The target is a response regulatory domain-containing protein from Gemella.

Target sequence: MKTVLIVDDSSYYRSRGAEVVSRAGYEYYFAENGEQAVRMYRRIKPDFVTMDICMPIMDGLEATKEICTKFPGAKVLICSSVGHVPVYKRQAFANGACGVLPKEYDLDDLEFAISEIEIMNEEGVTQKS

Starting antibody Fv, numbered sequentially along its heavy (H:) and light (L:) chains: VH: QVQLVQSGAEVKKPGASVKVSCKASGYTFTTGLLHWVRQAPGQGLEWMGYIVPGSGSTSYHQNFKDRVTMTRDTSISTAYMELSRLRSDDTAVYYCARKLFDPESEELTMIWGQGTTVTVSS VL: DIVMSQSPSSLSASVGDRVTITCKSSQSFGGGEIRPNRLAWYQQKPGKSPKLLIYWVDDRASGVPDRFSGSGSGTDFTLTISSLQPEDFATYYCQQSYKGYTFGQGTKLEIK

Structure prediction before any mutation:
């Protein structure tokens, strides 16, 4: 079963994300802040992460950098309601993020983002069934 | 409080079908997976499959693929497992179950239904 | 399908004993590059629903005493009970959830 770590300090957005990723066929787990996200990534080793950028203790950009540095190959999708500003997007990719989602993403948004990640992985992966 | 409450015991004849219900409460029914697991008398646990209540998508173990159908009704937060062409070795307790993860405690919880006894006899 | 094989099928032990139960998967969970940690242990007493003990190889579920511990990697996994208590006589199952979901056949732990 494929898994996702949903990182958001809002129970509303965590629950909303859980509903969307479940419909996409993913099992989910939660983290409430960036520091917890790094700890939980090590424990879960999820197939990808959805990461809110504005959180207490450690922000999502900092958490993204730490995860992607400590765990090469980590797939982090940045979520933001106001982070469409190009500078935040550039910083996310510089920190190792592999995509961006709107804060209120729906199933179509998620499936598109995942398909882009899978295309990049297929170029690097030669395994066939 | 998160609960899974199953339908009552059933007695069936070989060749019939049985449909077991599992009503969820205390969480958003369309999140996560709902598993079905059975246990014959004196035997081990046997995973049958899961349903994704949010989409209705299913995944069945090969041993049940031809005879099991898992469905749900999101309007009443209820999942169903139907097993057809029953035989005596389908006599078992049938469970629904799901995982829940609490980020505050960082602990996983497993919620099980109380079980539904299905007896298949002539 | 990933087959989970438990050893032993049954054992007898006394209160205070240290007990080890093993679980072996038919294949690695990650094909060499994937780092699977989706292995769980369940306890079940007669007439009751199963109870989660250990998840992700070595994490204890809520309310599970420290005497229960899990370990392992690759294809080989172990549940250890460091000092048996009267309430620990039960059947134990391992389960993988990396590719599909499968249980081991169970290990019955009986009083000696």
């Amino acid at each position: 079963m494929k898994t996702v770590l949903i990182v958001d300090d809002s129970s509303y957005y965590r629950s909303r994300g859980a509903e969307v990723v479940s419909r996409a066929g993913y099992e989910y787990y939660f983290a409430e802040n960036g520091e917890q996200a790094v700890r939980m990534y090590r424990r879960i080793k999820p197939d990808f992460v959805t990461m809110d950028i504005c959180m207490p203790i450690m922000d999502g950009l900092e958490a993204t950098k730490e995860i992607c540095t400590k765990f090469p190959g980590a797939k982090v999708l940045i979520c933001s309601s106001v982070g469409h500003v190009p500078v935040y997007k550039r910083q996310a990719f510089a920190n190792g993020a592999c995509g961006v989602l709107p804060k209120e993403y729906d199933l179509d948004d998620l499936e598109f983002a995942i398909s882009e990640i899978e295309i990049m992985n297929e170029e690097g992966v030669t395994q066939k069934s | 409080q998160v609960q899974l409450v199953q339908s009552g015991a059933e007695v069936k004849k070989p060749g019939a079908s049985v449909k077991v219900s599992c009503k969820a409460s205390g969480y958003t029914f369309t999140t996560g997976l709902l598993h079905w697991v059975r246990q014959a008398p004196g035997q081990g646990l046997e995973w049958m499959g899961y349903i994704v209540p949010g989409s209705g998508s299913t995944s069945y173990h090969q041993n049940f693929k031809d005879r099991v159908t898992m469905t749900r009704d999101t309007s009443i937060s209820t999942a169903y497992m139907e097993l057809s062409r029953l035989r005596s070795d389908d006599t078992a307790v049938y469970y629904c179950a799901r995982k829940l993860f609490d980020p505050e405690s960082e602990e996983l919880t497993m919620i099980w239904g109380q079980g539904t006894t299905v007896t298949v006899s002539s | 399908d990933i087959v989970m094989s438990q050893s032993p099928s049954s054992l007898s032990a006394s209160v205070g004993d240290r007990v080890t139960i093993t679980c072996k998967s038919s294949q690695s969970f990650g094909g060499g590059e994937i780092r699977p940690n989706r292995l769980a242990w369940y306890q079940q007493k007669p007439g009751k629903s199963p109870k989660l003990l250990i998840y992700w190889v070595d994490d204890r579920a809520s309310g599970v005493p420290d005497r229960f511990s899990g370990s392992g990697s690759g294809t080989d996994f172990t549940l250890t009970i460091s000092s048996l208590q009267p309430e620990d006589f039960a059947t134990y199952y391992c389960q993988q959830s990396y590719k599909g979901y499968t249980f081991g056949q169970g290990t019955k732990l009986e009083i000696k």

All structures and changes in binding are computed predictions, and none has been checked by measurement.

What does T to I at position H:31, in CDR-H1, do to the starting design?

Result: The substitution is predicted to be harmless but no help, so the starting design remains the baseline. H:T31 rests against target A18, E19 and Y28 and hydrogen-bonds to Y28. Isoleucine keeps the packing and reaches target S15 but loses the bond, changes that may offset each other.

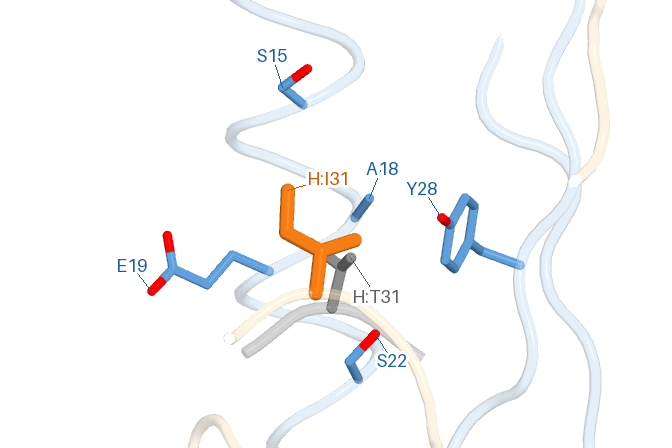
T to I at position H:31, with the old side chain gray, the new one orange and target S15, A18, E19, S22 and Y28 blue. In every panel, a dashed line is a polar contact in that particular model; the text counts only contacts that most of the models share.

How does F to H at position H:101, in CDR-H3, fare?

Result: The variant ranks far lower and is dropped. H:F101 lies against target Y29 and M40. The histidine variant cannot be placed reliably, but a smaller, more polar ring plausibly suits this hydrophobic patch poorly.

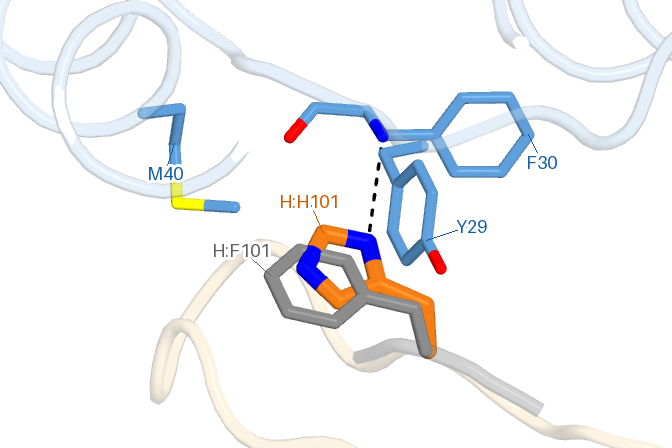
F to H at position H:101, beside target Y29, F30 and M40.

What happens with L to Y at position H:33, in CDR-H1, together with F to S at position H:101?

Result: The pair is predicted to be very harmful, and the baseline stands. H:L33 touches target M1, and H:F101 covers target Y29 and M40, but the variant has no dependable binding geometry. Losing the ring at H:101 is a likely cause, although the two effects cannot be separated.

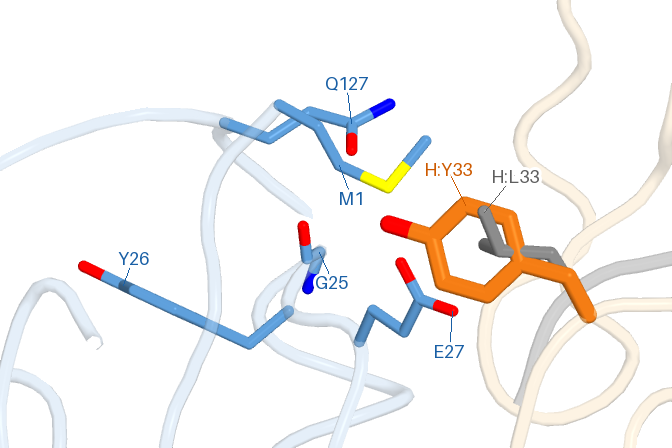
L to Y at position H:33, near target M1, G25, Y26 and E27.

What follows from T to Y at position H:31?

Result: This variant is predicted to bind much more weakly and is discarded. Its position on the target is uncertain. Tyrosine may be too bulky for the space that threonine occupies among target A18, E19 and Y28.

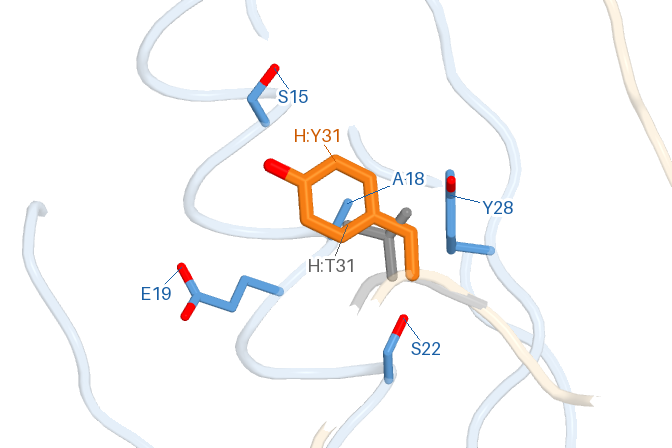
T to Y at position H:31, with target S15, A18, E19, S22 and Y28.

How does G to I at position H:54, in CDR-H2, compare with the baseline?

Result: The two rank about level, and glycine stays. Glycine only grazes target R23, whereas isoleucine lies against target E19, S22 and R23. H:V52 also gains contact with target S22, while H:T31 loses its packing against target E19. The added contact brings no clear net benefit.

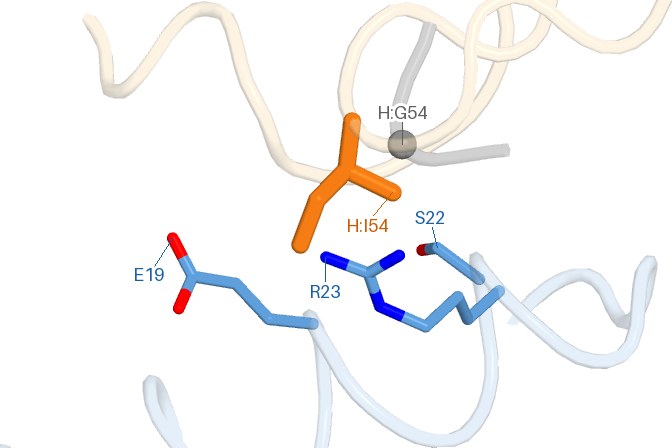
G to I at position H:54, beside target E19, S22 and R23.

What is the effect of L to F at position H:33?

Result: The modelled interface improves, and this variant becomes the baseline. Leucine reaches only target M1, while phenylalanine also covers target G25, Y26 and E27. H:V52 now meets target S22 as well. The broad, flat ring probably fills space that leucine leaves open.

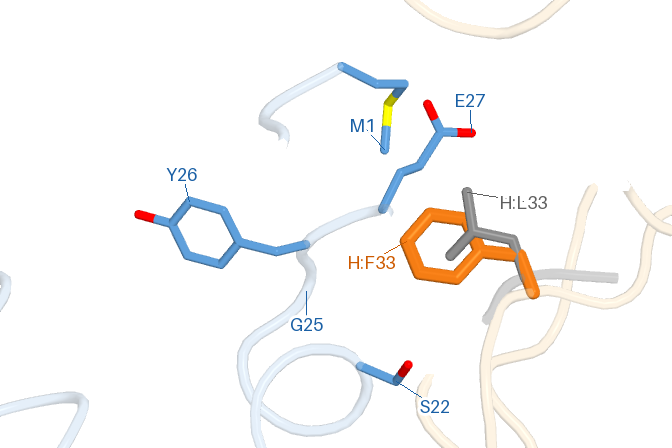
L to F at position H:33, with target M1, S22, G25, Y26 and E27.

What comes of F to K at position H:33 combined with W to L at position L:56, in CDR-L2?

Result: The variant is far inferior by the score, so neither substitution is kept. It removes the ring lying over target M1 and G25 to E27, and the ring against target Y29, R43 and I44. No trustworthy pose emerges, and either loss of aromatic packing could be responsible.

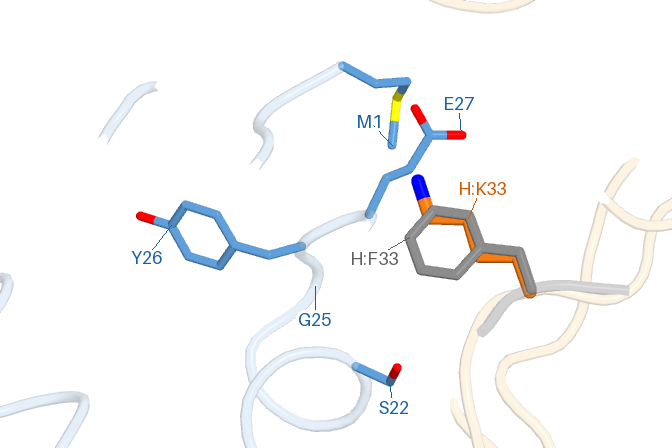
F to K at position H:33, with the variant laid onto the earlier design's pose near target M1, S22, G25, Y26 and E27.

How does R to D at position L:38, in CDR-L1, fare?

Result: The variant is predicted to bind more tightly and becomes the baseline. Arginine hydrogen-bonds to target T3 and the backbone of target I44, whereas aspartate makes no lasting contact. H:E106 also loses a backbone hydrogen bond to target R43. The contacts do not explain the gain, though less positive charge near target R43 and K45 might contribute.

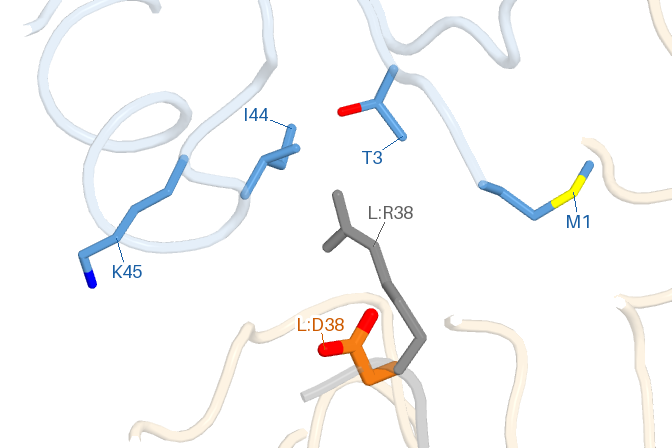
R to D at position L:38, near target M1, T3, I44 and K45.

What does F to H at position H:33 do?

Result: The modelled interface deteriorates, so phenylalanine stays. Histidine still touches target M1 and E27 but lets go of G25 and Y26. Elsewhere, H:F101 loses target F30, and L:Y101 loses target M1 and its hydrogen bond to target E27. The smaller, polar ring appears to cover this surface less well.

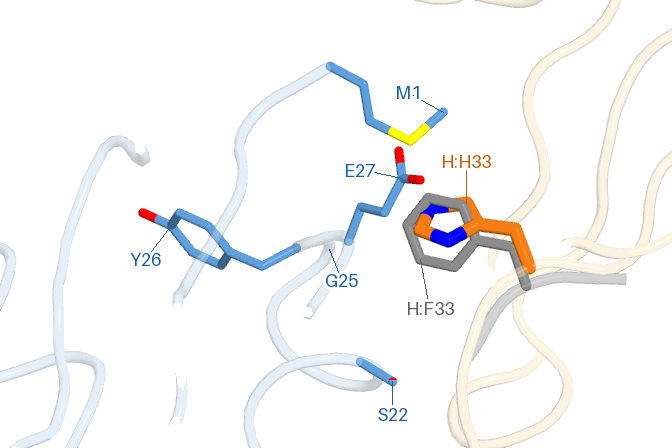
F to H at position H:33, beside target M1, S22, G25, Y26 and E27.

What happens with D to E at position L:59, in CDR-L2, plus Y to L at position L:98, in CDR-L3?

Result: The ranking hardly moves, and the baseline is unchanged. Either acid forms a salt bridge with target R43. L:98 bonds to target M1 backbone to backbone, which leucine can also do. A few contacts disappear elsewhere, including the hydrogen bond from L:Y101 to target E27, without evident cost.

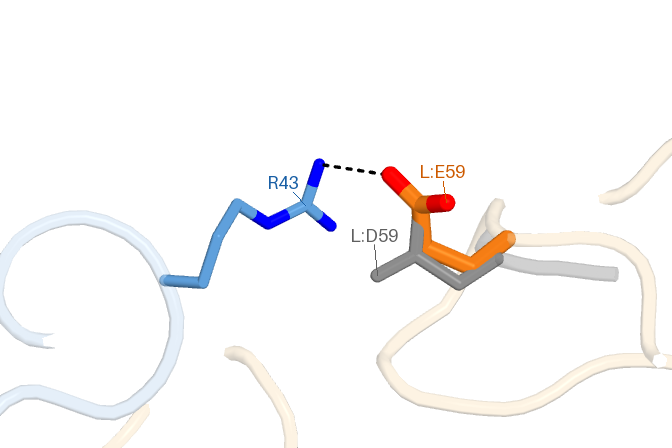
D to E at position L:59, beside target R43.

How does F to Y at position H:33 work alongside E to K at position H:104, in CDR-H3?

Result: The pair ranks lower and is set aside. Tyrosine trades packing against target G25 for a hydrogen bond to its backbone. Lysine replaces a like-charge encounter with target E32 by a salt bridge, and H:E106 regains its backbone bond to target R43. These seemingly favorable contacts leave the decline unexplained, and neither substitution can be blamed alone.

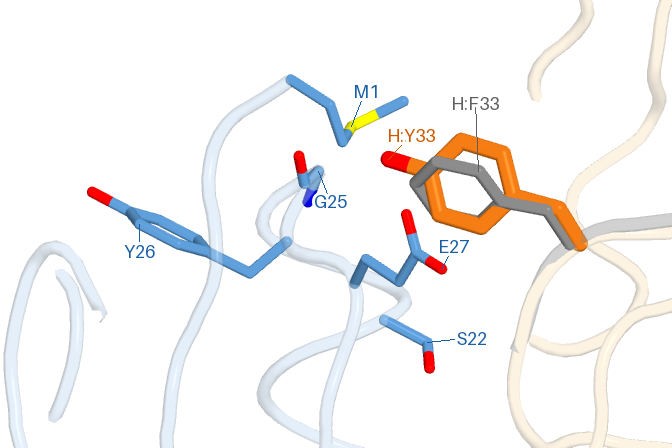
F to Y at position H:33, with target M1, S22, G25, Y26 and E27.

What comes of V to I at position H:52, in CDR-H2, together with F to Y at position H:101?

Result: The variant is superior by the score, and both substitutions enter the baseline. Isoleucine touches target S22, as valine does. Tyrosine keeps an aromatic ring against target Y29 and M40 but loses target F30. The contacts show no obvious source for the gain, which can be credited only to the pair.

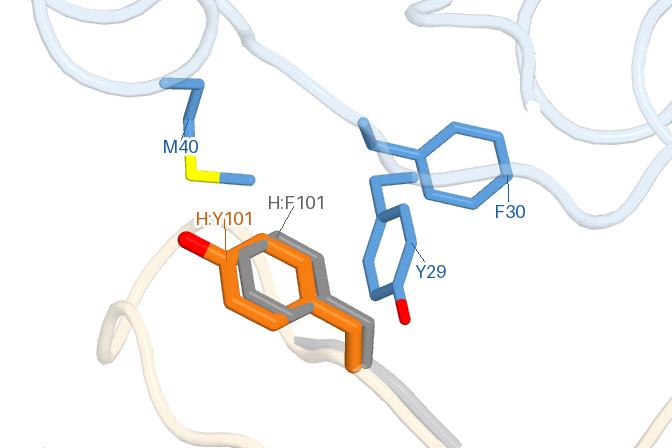
F to Y at position H:101, beside target Y29, F30 and M40.

What is the effect of P to F at position H:103, in CDR-H3, with R to S at position L:35, in CDR-L1?

Result: Together they are predicted to be harmful, and neither is kept. Phenylalanine retains proline's contacts with target F30, E32 and Q36 and adds R14, while H:E106 and L:Y55 gain interactions with target R43. Serine, however, gives up a salt bridge to target D47 and merely brushes target K45. Losing that bridge, or proline's rigidity, may outweigh the gains.

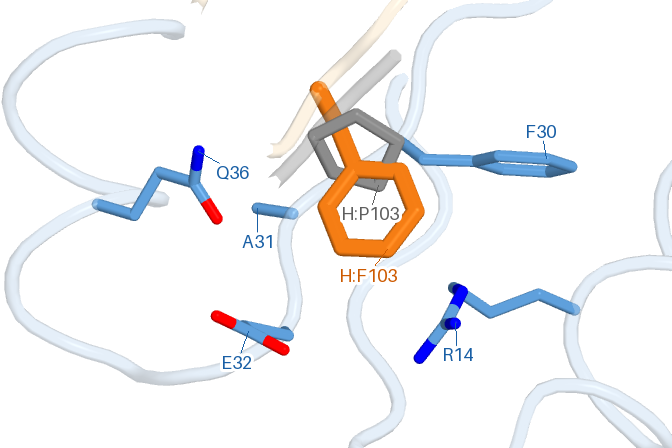
P to F at position H:103, near target R14, F30, A31, E32 and Q36.

How does T to L at position H:31 compare with the baseline?

Result: It ranks lower, and threonine stays. Leucine keeps the packing against target A18, E19 and Y28 but loses the hydrogen bond. Unlike isoleucine, it neither reaches target S15 nor shares threonine's branching near the backbone, which may explain their different outcomes.

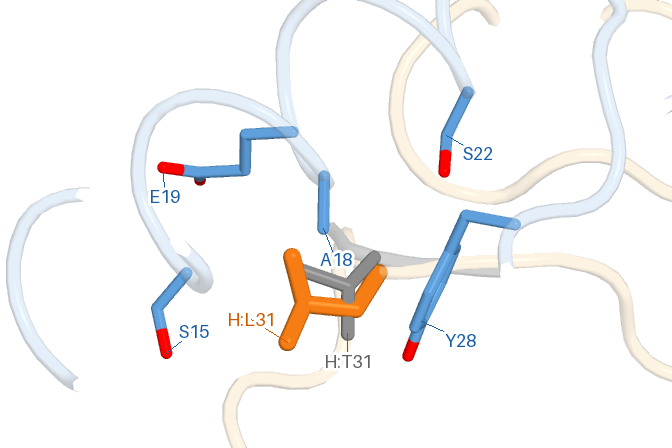
T to L at position H:31, with target S15, A18, E19, S22 and Y28.

What follows from D to R at position L:38, which restores the starting residue?

Result: The variant is predicted to bind more weakly, so aspartate remains. Arginine now only skims target T3 and I44, much as aspartate skims target M1. CDR-H3 gains some packing, but L:Y101 loses its hydrogen bond to target E27. Aspartate is preferred in both directions, apparently for reasons other than direct contact.

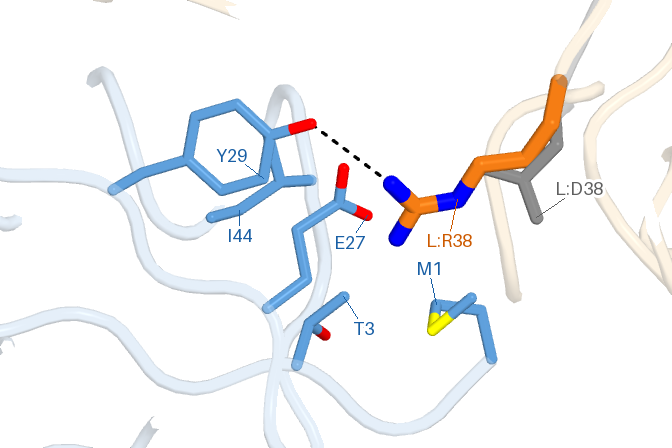
D to R at position L:38, near target M1, T3, E27, Y29 and I44.

What happens with G to Y at position H:54 and Y to P at position L:101, in CDR-L3?

Result: The modelled interface deteriorates sharply, and the baseline holds. H:Y54 lies against target E19 and R23, where glycine makes little contact. Proline loses the hydrogen bond to target E27, and L:D38 ends up close to that like-charged residue. Repulsion, loop distortion by proline or bulk at H:54 could each contribute.

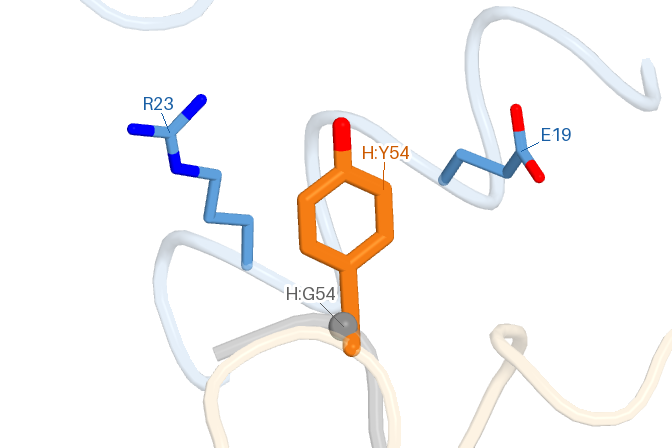
G to Y at position H:54, beside target E19 and R23.

What does S to D at position H:55, in CDR-H2, do?

Result: The variant is inferior by the score, so serine stays. Both residues rest against target R23, and aspartate forms no salt bridge with it. The contacts give no clear cause, though partly shielding an unpaired charge from water may be costly.

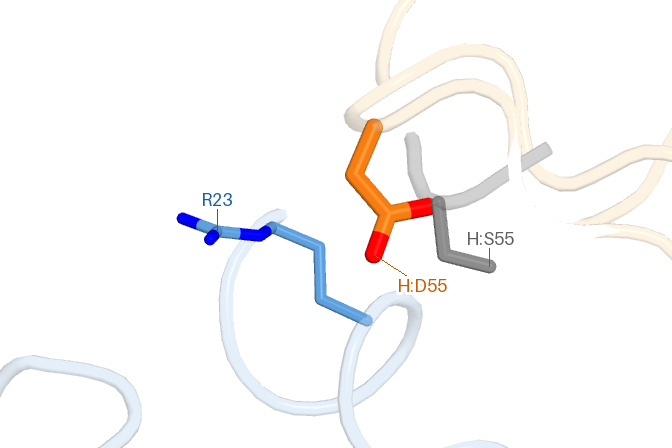
S to D at position H:55, beside target R23.

The best design overall ranks far higher than the start. It carries L to F at position H:33, V to I at position H:52, F to Y at position H:101 and R to D at position L:38, and its interface is predicted with confidence.

Final sequence: VH: QVQLVQSGAEVKKPGASVKVSCKASGYTFTTGFLHWVRQAPGQGLEWMGYIIPGSGSTSYHQNFKDRVTMTRDTSISTAYMELSRLRSDDTAVYYCARKLYDPESEELTMIWGQGTTVTVSS VL: DIVMSQSPSSLSASVGDRVTITCKSSQSFGGGEIRPNDLAWYQQKPGKSPKLLIYWVDDRASGVPDRFSGSGSGTDFTLTISSLQPEDFATYYCQQSYKGYTFGQGTKLEIK

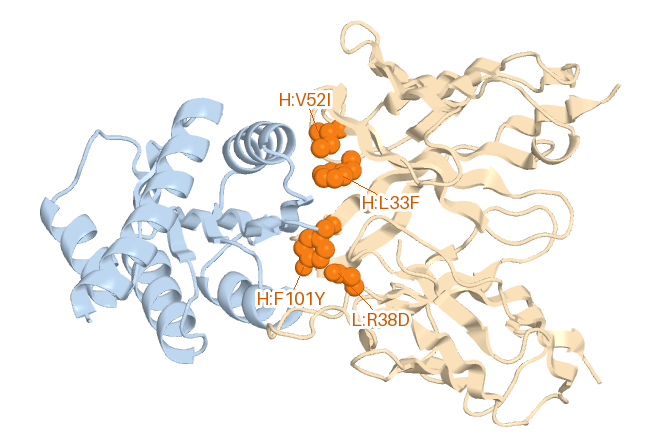
The whole final complex, with the target pale blue, the binder pale orange and the side chains that differ from the start as orange spheres.

Against this target, the predictions favor aromatic packing: phenylalanine at H:33 over target G25 to E27, and phenylalanine or tyrosine at H:101 against target Y29 and M40, with tyrosine tested only alongside H:I52. The best design also retains L:W56 against target Y29, M40, R43 and I44.

Around these rings, the predictions favor a compact, beta-branched residue at H:31, serine over aspartate at H:55, and aspartate over arginine at L:38. The final model pairs H:K99 with target E27, H:E106 with target R39, L:R35 with target D47, and L:D58 and L:D59 with target R43, although none of these salt bridges is tested alone.

The predictions argue against histidine at H:33 or H:101 and against tyrosine or leucine at H:31. Paired substitutions also cast doubt on lysine or tyrosine at H:33, serine at H:101 and proline at L:101. An added contact or salt bridge does not by itself ensure tighter predicted binding.